Interviewer: The target is a YjbQ family protein from Actinophytocola sp., with this sequence: MNSPDVFVRILGSVREHLATRPVAAGIASVAVAVNSIEGEHATVHLHSLELPELAGALLGWADTLTEITASAWRPPPGDRVHLSVSGQLDDGLAVTVYGGVAYVETMFGADLAPGGRHSVALGVLRGWATNGGAVAA

The starting nanobody, numbered sequentially along its chain, is: QVKLQESGGGLVQPGGSLRLSCASSVPTSSLLFMGWYRQAPGKQRELVAGIFDSGNTWYADSVKGRFTISRDDAKNTVFLQMNSLTTEDTAVYYCNAYRLVIGRIDDYWGQGTQVTVSS

Folding the sequences together gives this model.
């Protein structure tokens, strides 16, 4: 059982980050969680964007975080891809930021099957942000 | 460990209705996606319906208008309401979920519940 004080502290960390760091607008929701297996974690869901704008927003977040990873998940219906960036706030709180775009085979590859997921190099994300996916992984 | 437990399967006449439940051992509000698959004998497992954390839903063409997926986060349960059932709906129905954990997405499956539609 997690006390409300833990959640208040985690939400405070996210609030301070948003107040002091230049992250792109378009947040649809923020969720926080605590458990003995996963630890403390925040999730930021971005409004639906086209690929260049989503990639740019994720890179903007990445510039404010440490220990950065990026990934793609193709949910089971198969018509969308969720792109995410995970990292840590200044105080070490783990955060994941994600949004969705349409699945396009030429941009994400046939090997990303429905339900599948894999890492994304930051260079690929930068390519999507600047010219809409001209750079294939 | 995340556990998904289906219930509500059984025998029903054509034209009847059945409601499946999938109880989650973790808050359903922490799940990115929950879905129902089905597998009839000799067939491939197919996604029937899904619901995202946003509340957006998806349905296979074969069930649109007859099946409704919903979730109740207070009960940590996802439901599949199945109406106007036909013998073609006979299958084992499986609950599936995807969860964001720190740095990765994990997927989970239930054990399945049998639905049989026959006169």
């Amino acid at each position: 059982m997690n006390s409300p004080d833990v959640f208040v502290r985690i939400l405070g960390s996210v609030r301070e980050h948003l107040a002091t760091r230049p992250v792109a607008a378009g947040i649809a929701s923020v969720a926080v969680a605590v458990n003995s297996i996963e630890g403390e974690h925040a999730t930021v869901h971005l409004h639906s964007l086209e690929l260049p704008e989503l990639a740019g927003a994720l890179l903007g977040w990445a510039d404010t975080l440490t220990e950065i990873t990026a990934s793609a998940w193709r949910p089971p219906p198969g018509d969308r891809v969720h792109l995410s960036v995970s990292g840590q706030l200044d105080d070490g709180l783990a955060v994941t930021v994600y949004g969705g775009v349409a699945y396009v085979e030429t941009m994400f590859g046939a090997d990303l099957a429905p339900g599948g997921r894999h890492s994304v190099a930051l260079g690929v994300l930068r390519g999507w942000a600047t010219n809409g996916g001209a750079v294939a992984a | 460990q995340v556990k998904l437990q289906e219930s509500g399967g059984g025998l029903v006449q054509p034209g009847g209705s059945l409601r499946l439940s999938c109880a989650s051992s973790v808050p359903t509000s922490s799940l990115l996606f929950m879905g129902w698959y089905r597998q009839a004998p000799g067939k491939q497992r197919e996604l029937v319906a899904g619901i995202f954390d946003s509340g957006n839903t998806w349905y296979a063409d074969s069930v649109k208008g007859r099946f409704t997926i919903s979730r109740d986060d207070a009960k940590n349960t996802v439901f599949l309401q199945m109406n106007s059932l036909t013998t073609e709906d006979t299958a084992v129905y499986y609950c599936n979920a995807y969860r964001l954990v720190i740095g990765r997405i994990d997927d989970y499956w239930g054990q399945g519940t049998q639905v049989t539609v026959s006169s």

All structures and binding effects here are computed rather than measured.

The first mutant changes the binder's isoleucine 102 to tyrosine and aspartate 107 to tyrosine, both in CDR3. What happens?

Designer: Predicted affinity falls sharply. In the starting design, our incumbent, Ile102 rests against the target's Glu38 and Ala94, and Asp107 forms a salt bridge with its Arg117. The mutant cannot be placed reliably on the target. Added bulk or lost charge could be responsible, but the two mutations can't be judged separately.

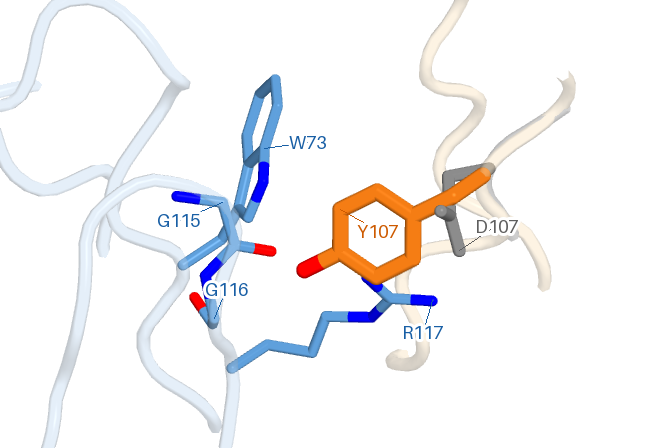
Aspartate 107 to tyrosine, overlaid on the earlier pose near target Trp73, Gly115 and Arg117, with the old side chain gray, the new one orange and target residues blue. Dashes in these pictures mark polar contacts in a single prediction; the discussion ignores those that don't recur across predictions.

Interviewer: What about isoleucine 105 to phenylalanine, also in CDR3?

Designer: That mutant is predicted to bind more weakly. Ile105 lies against the target's Trp73 and makes a backbone hydrogen bond to its Arg117. Phenylalanine keeps both and reaches target His82 and Ser84. The binder's Gly103 gains a backbone hydrogen bond to target Ser86, while its Leu100 trades target Thr43 for target Tyr98. These contacts don't explain the decline.

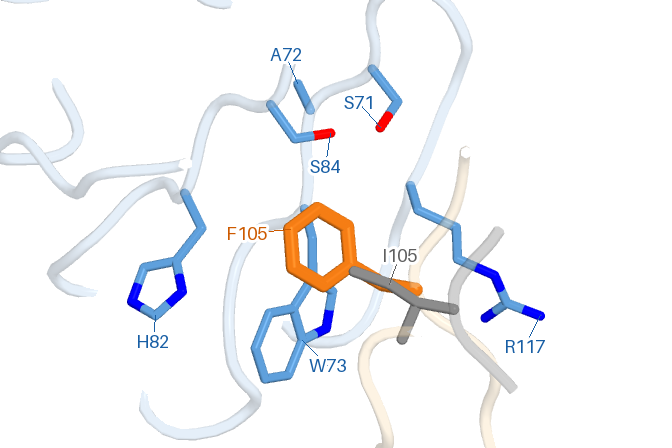
Isoleucine 105 to phenylalanine, with target Trp73, His82, Ser84 and Arg117.

Interviewer: And phenylalanine 33 to glutamine in CDR1, with leucine 100 to proline in CDR3?

Designer: Computed binding goes down steeply, and no dependable pose emerges. Phe33 normally meets the target's Trp73, Pro76 and Pro77, and Leu100 meets its Thr43 and Thr96. Glutamine offers those rings a polar group in place of an aromatic face, and proline restricts the loop's backbone. Either could do the harm.

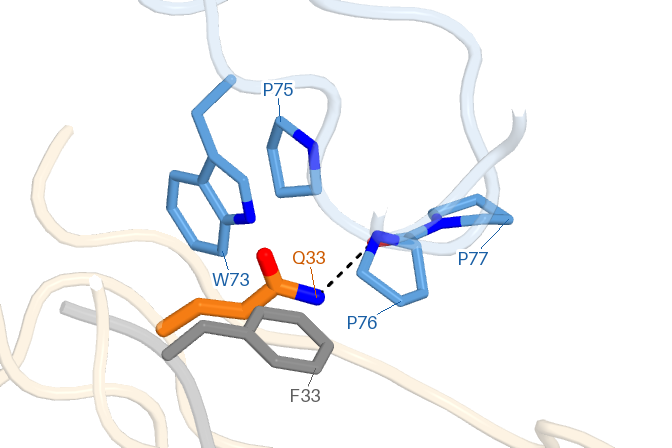
Phenylalanine 33 to glutamine, with target Trp73, Pro75, Pro76 and Pro77.

Interviewer: How does the binder fare with aspartate 107 to glutamate?

Designer: Its predicted affinity decreases. The charge is the same, yet the salt bridge to target Arg117 disappears, and Glu107 finds no lasting partner. The binder's Phe33 also loses touch with target Trp73. The longer side chain may fit poorly in this version of the interface.

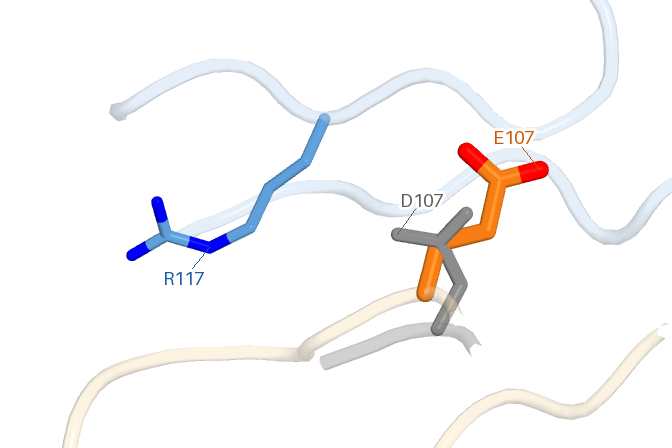
Aspartate 107 to glutamate, with target Arg117.

Interviewer: And aspartate 107 to glutamine?

Designer: This is predicted to be damaging too. A neutral amide cannot form the salt bridge, and Gln107 makes no stable contact. The binder's Ile105 now leans on target Arg117 but loses its backbone hydrogen bond to it. Binder Phe33 and Leu100 part from target Trp73 and Thr43, respectively. The bridge may therefore help hold other contacts in place.

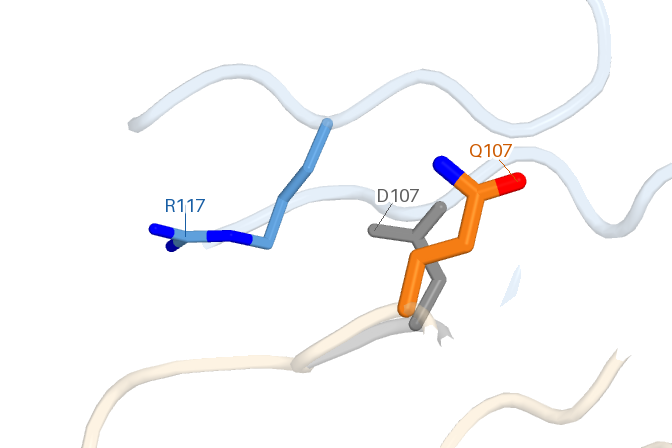
Aspartate 107 to glutamine, with target Arg117.

Interviewer: What comes of changing the binder's phenylalanine 33 to tryptophan together with isoleucine 105 to phenylalanine?

Designer: Predicted affinity rises, and this mutant becomes the incumbent. Trp33 keeps the contacts with target Trp73, Pro76 and Pro77. Phe105 retains target Trp73 and the backbone bond to Arg117, and spreads across Ser71, Ala72, His82 and Ser84 on the target's strands. Binder Gly103 again bonds to target Ser86, and Leu100 again exchanges target Thr43 for target Tyr98.

Since Phe105 alone is unfavorable, Trp33 makes the difference in its presence, though Trp33 alone is untested. Both residues touch the target's Trp73, so perhaps the larger ring at 33 lets them fit around it better.

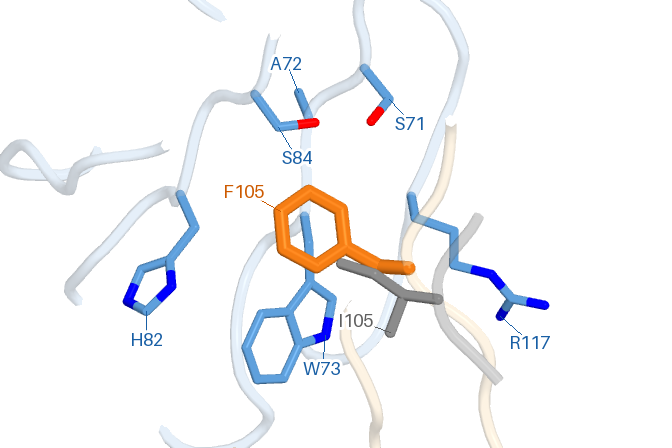
Isoleucine 105 to phenylalanine, with target Ser71, Ala72, Trp73, His82, Ser84 and Arg117.

Interviewer: In CDR2, what does asparagine 56 to glutamate do?

Designer: It is predicted to be tolerated, with no real gain, so the incumbent stays. Asn56 has no consistent contact, and Glu56 only grazes the target's Arg80. Opposite charges seem to add little when they scarcely meet.

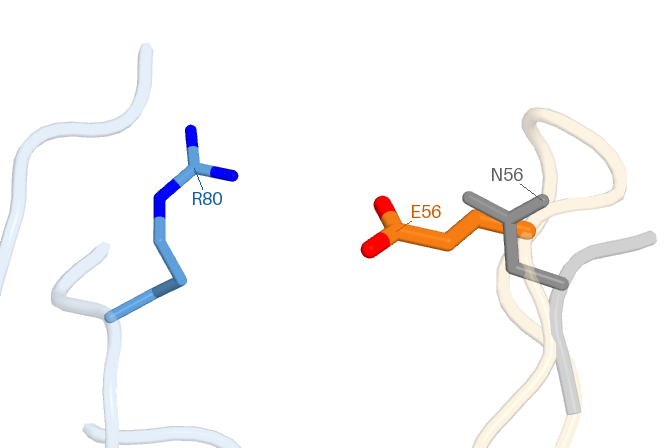
Asparagine 56 to glutamate, with target Arg80.

Interviewer: And aspartate 53 to asparagine, in the same loop?

Designer: Computed binding is essentially unchanged, and Asp53 remains. Either side chain just brushes the target's Tyr98, which suggests that the negative charge matters little here.

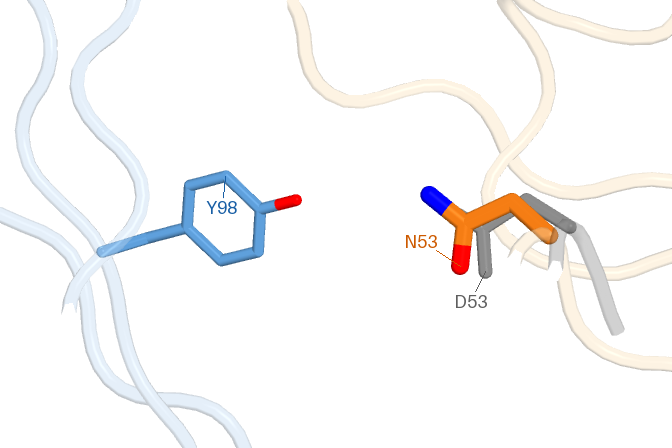
Aspartate 53 to asparagine, with target Tyr98.

Interviewer: What about changing the binder's own tyrosine 98 to leucine, in CDR3?

Designer: The mutant is predicted to bind far more weakly. Binder Tyr98 sits against the target's Trp73, Pro76 and Gly115, and hydrogen bonds to the backbone of that glycine. With leucine, the binder's placement is uncertain. Leucine has neither the flat ring nor the hydroxyl, so hydrophobicity alone appears insufficient, although I can't tell which feature matters more.

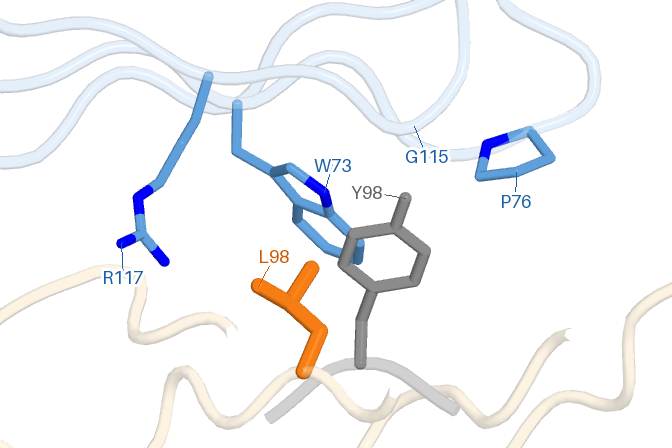
Binder tyrosine 98 to leucine, with target Trp73, Pro76, Gly115 and Arg117.

Interviewer: Staying in CDR3, what follows from arginine 99 to histidine plus isoleucine 102 to histidine?

Designer: Predicted affinity falls. Arg99's salt bridge with target Glu38 gives way to a hydrogen bond and packing. His102 bonds to the backbone of that glutamate but gives up isoleucine's packing against target Glu38, His41 and Ala94. New contacts elsewhere, including binder Val26 against target Ile37, don't compensate. Histidine is mostly uncharged, so losing the ion pair is a plausible cause, but neither mutation is isolated.

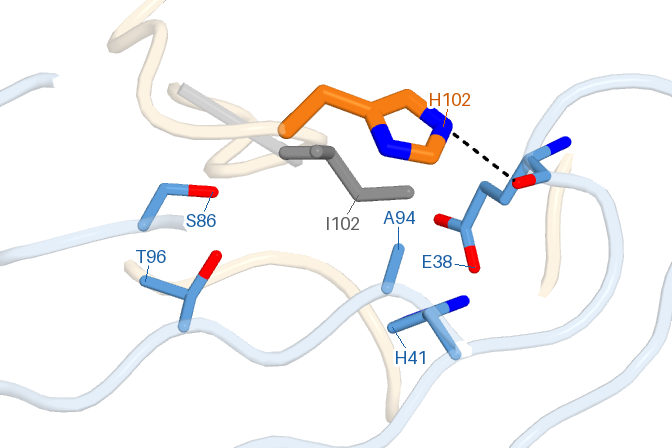
Isoleucine 102 to histidine, with target Glu38, His41, Ser86, Ala94 and Thr96.

Interviewer: What does aspartate 107 to glutamate do in the present incumbent?

Designer: Here it is predicted to be advantageous, and Glu107 joins Trp33 and Phe105 in a new incumbent. Glutamate keeps the salt bridge with target Arg117. It lacks aspartate's packing against that arginine, but the binder's Tyr98 and Phe105 now lie against it. Binder Val101 and Ile102 lose contact with target Glu38 and His41, respectively.

The same mutation breaks the bridge in the starting design. Presumably Trp33 and Phe105 alter the local geometry enough to suit a longer acid, so a mutation's value can depend on its neighbors.

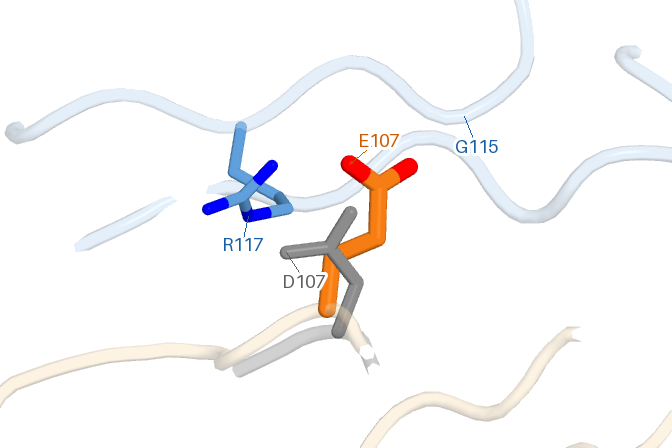
Aspartate 107 to glutamate, with target Gly115 and Arg117.

Interviewer: How about the binder's isoleucine 102 to arginine?

Designer: Predicted affinity holds about level, so Ile102 stays. Arginine still touches target Glu38 and hydrogen bonds to its backbone, but leaves target Ala94. Its own backbone bonds to target Ser86, while binder Gly103 switches from that serine to target Ser84 and Thr96. The new hydrogen bonds may only offset the lost packing and the cost of taking polar groups out of water.

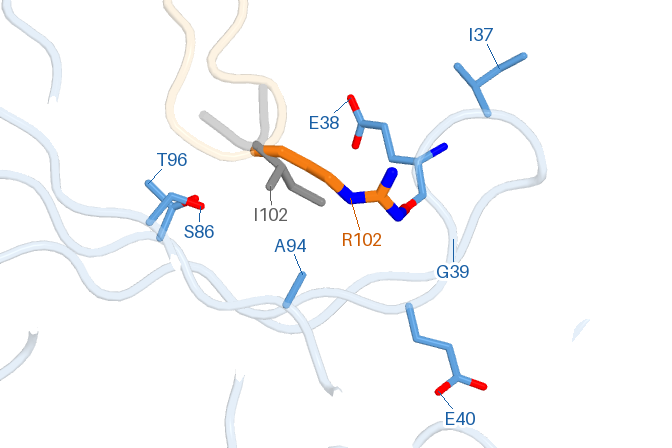
Isoleucine 102 to arginine, with target Glu38, Ser86, Ala94 and Thr96.

Interviewer: And tryptophan 33 to isoleucine in CDR1, with aspartate 106 to tryptophan in CDR3?

Designer: The pair is predicted to be severely damaging, leaving no trustworthy pose. Trp33 covers the target's Trp73, Pro76 and Pro77 in the incumbent, whereas Asp106 hardly reaches its Arg117. That makes the missing ring at 33 a natural suspect, but a bulky tryptophan at 106 could also disturb the loop.

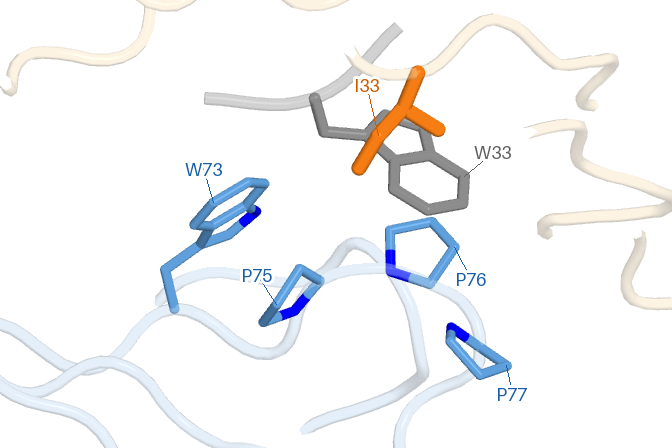
Tryptophan 33 to isoleucine, with target Trp73, Pro75, Pro76 and Pro77.

Interviewer: What happens with the binder's phenylalanine 105 to alanine?

Designer: Computed binding goes down a long way. Phe105 spans the target's Ser71, Ala72, Trp73, His82, Ser84 and Arg117. Alanine holds none of them, even through its backbone, and the binder shifts position. Binder Tyr98 leaves target Arg117, and Gly103 loses its bond to target Ser86. New contacts, such as a salt bridge from binder Asp106 to target Arg117, don't restore predicted affinity. A methyl group is probably too small to anchor the loop on this surface.

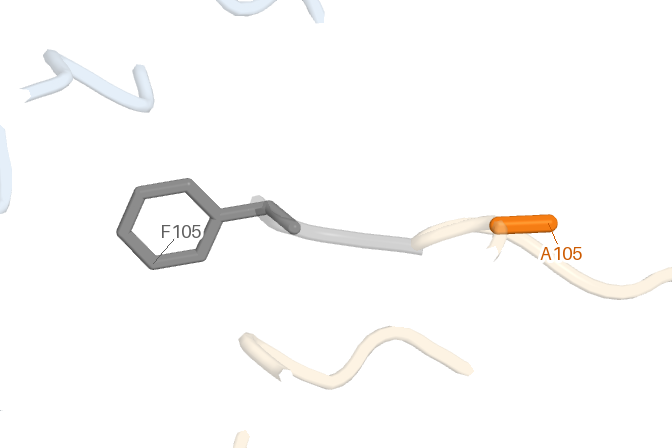
Phenylalanine 105 to alanine, with the old binder overlaid on the new pose and no target residue near enough to draw.

Interviewer: And combining aspartate 53 to asparagine with isoleucine 102 to arginine in the binder?

Designer: That mutant is predicted to bind about as tightly as the incumbent, and neither mutation is kept. Position 53 still only skims target Tyr98. Arg102 replaces packing against target Glu38 and Ala94 with hydrogen bonds to the Glu38 backbone and Ser86, and binder Gly103 again moves to target Ser84 and Thr96. Mutations that are neutral separately are also neutral together in this case.

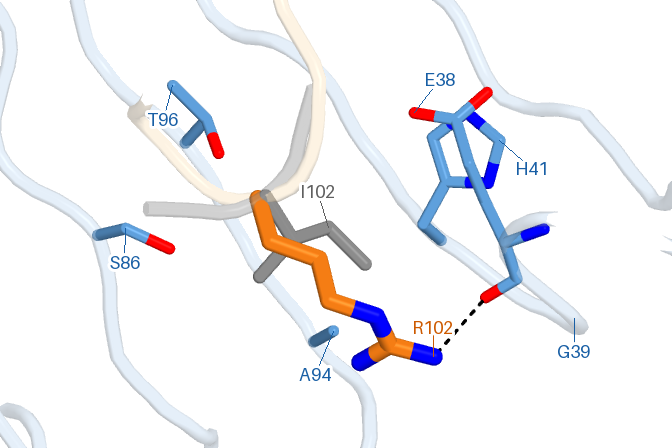
Isoleucine 102 to arginine, with target Glu38, His41, Ser86, Ala94 and Thr96.

Interviewer: Which design comes out best overall?

Designer: The one carrying phenylalanine 33 to tryptophan, isoleucine 105 to phenylalanine and aspartate 107 to glutamate. It is predicted to bind more tightly than the start, and its interface is modelled with confidence.

Its sequence is: QVKLQESGGGLVQPGGSLRLSCASSVPTSSLLWMGWYRQAPGKQRELVAGIFDSGNTWYADSVKGRFTISRDDAKNTVFLQMNSLTTEDTAVYYCNAYRLVIGRFDEYWGQGTQVTVSS

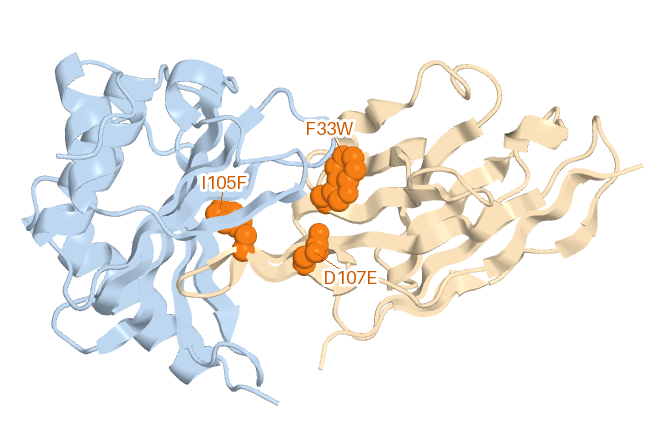
The whole final complex, with the target pale blue, the binder pale orange and side chains that differ from the start as orange spheres.

Interviewer: So what does this target want from a binder?

Designer: The predictions favor aromatic side chains gathered around its Trp73. On the binder, that means tryptophan at 33 reaching the target's Pro76 and Pro77, tyrosine at 98 bonding to its Gly115 backbone, and phenylalanine at 105 lying across its strands, provided Trp33 accompanies it. Binder Leu47, Phe52 and Trp58 also meet the target's proline loop, though their importance is untested.

The favored designs also have two salt bridges. An acid at binder position 107 pairs with target Arg117, with aspartate preferred in the starting design and glutamate once Trp33 and Phe105 are present. Binder Arg99 pairs with target Glu38, though its contribution is never isolated. There is some freedom elsewhere, since the binder accepts asparagine at 53, glutamate at 56 and arginine at 102.

The predictions argue against leucine at 98, alanine at 105 and a neutral side chain at 107. Less certainly, because the evidence comes from double mutants, they also argue against giving up the aromatic ring at 33.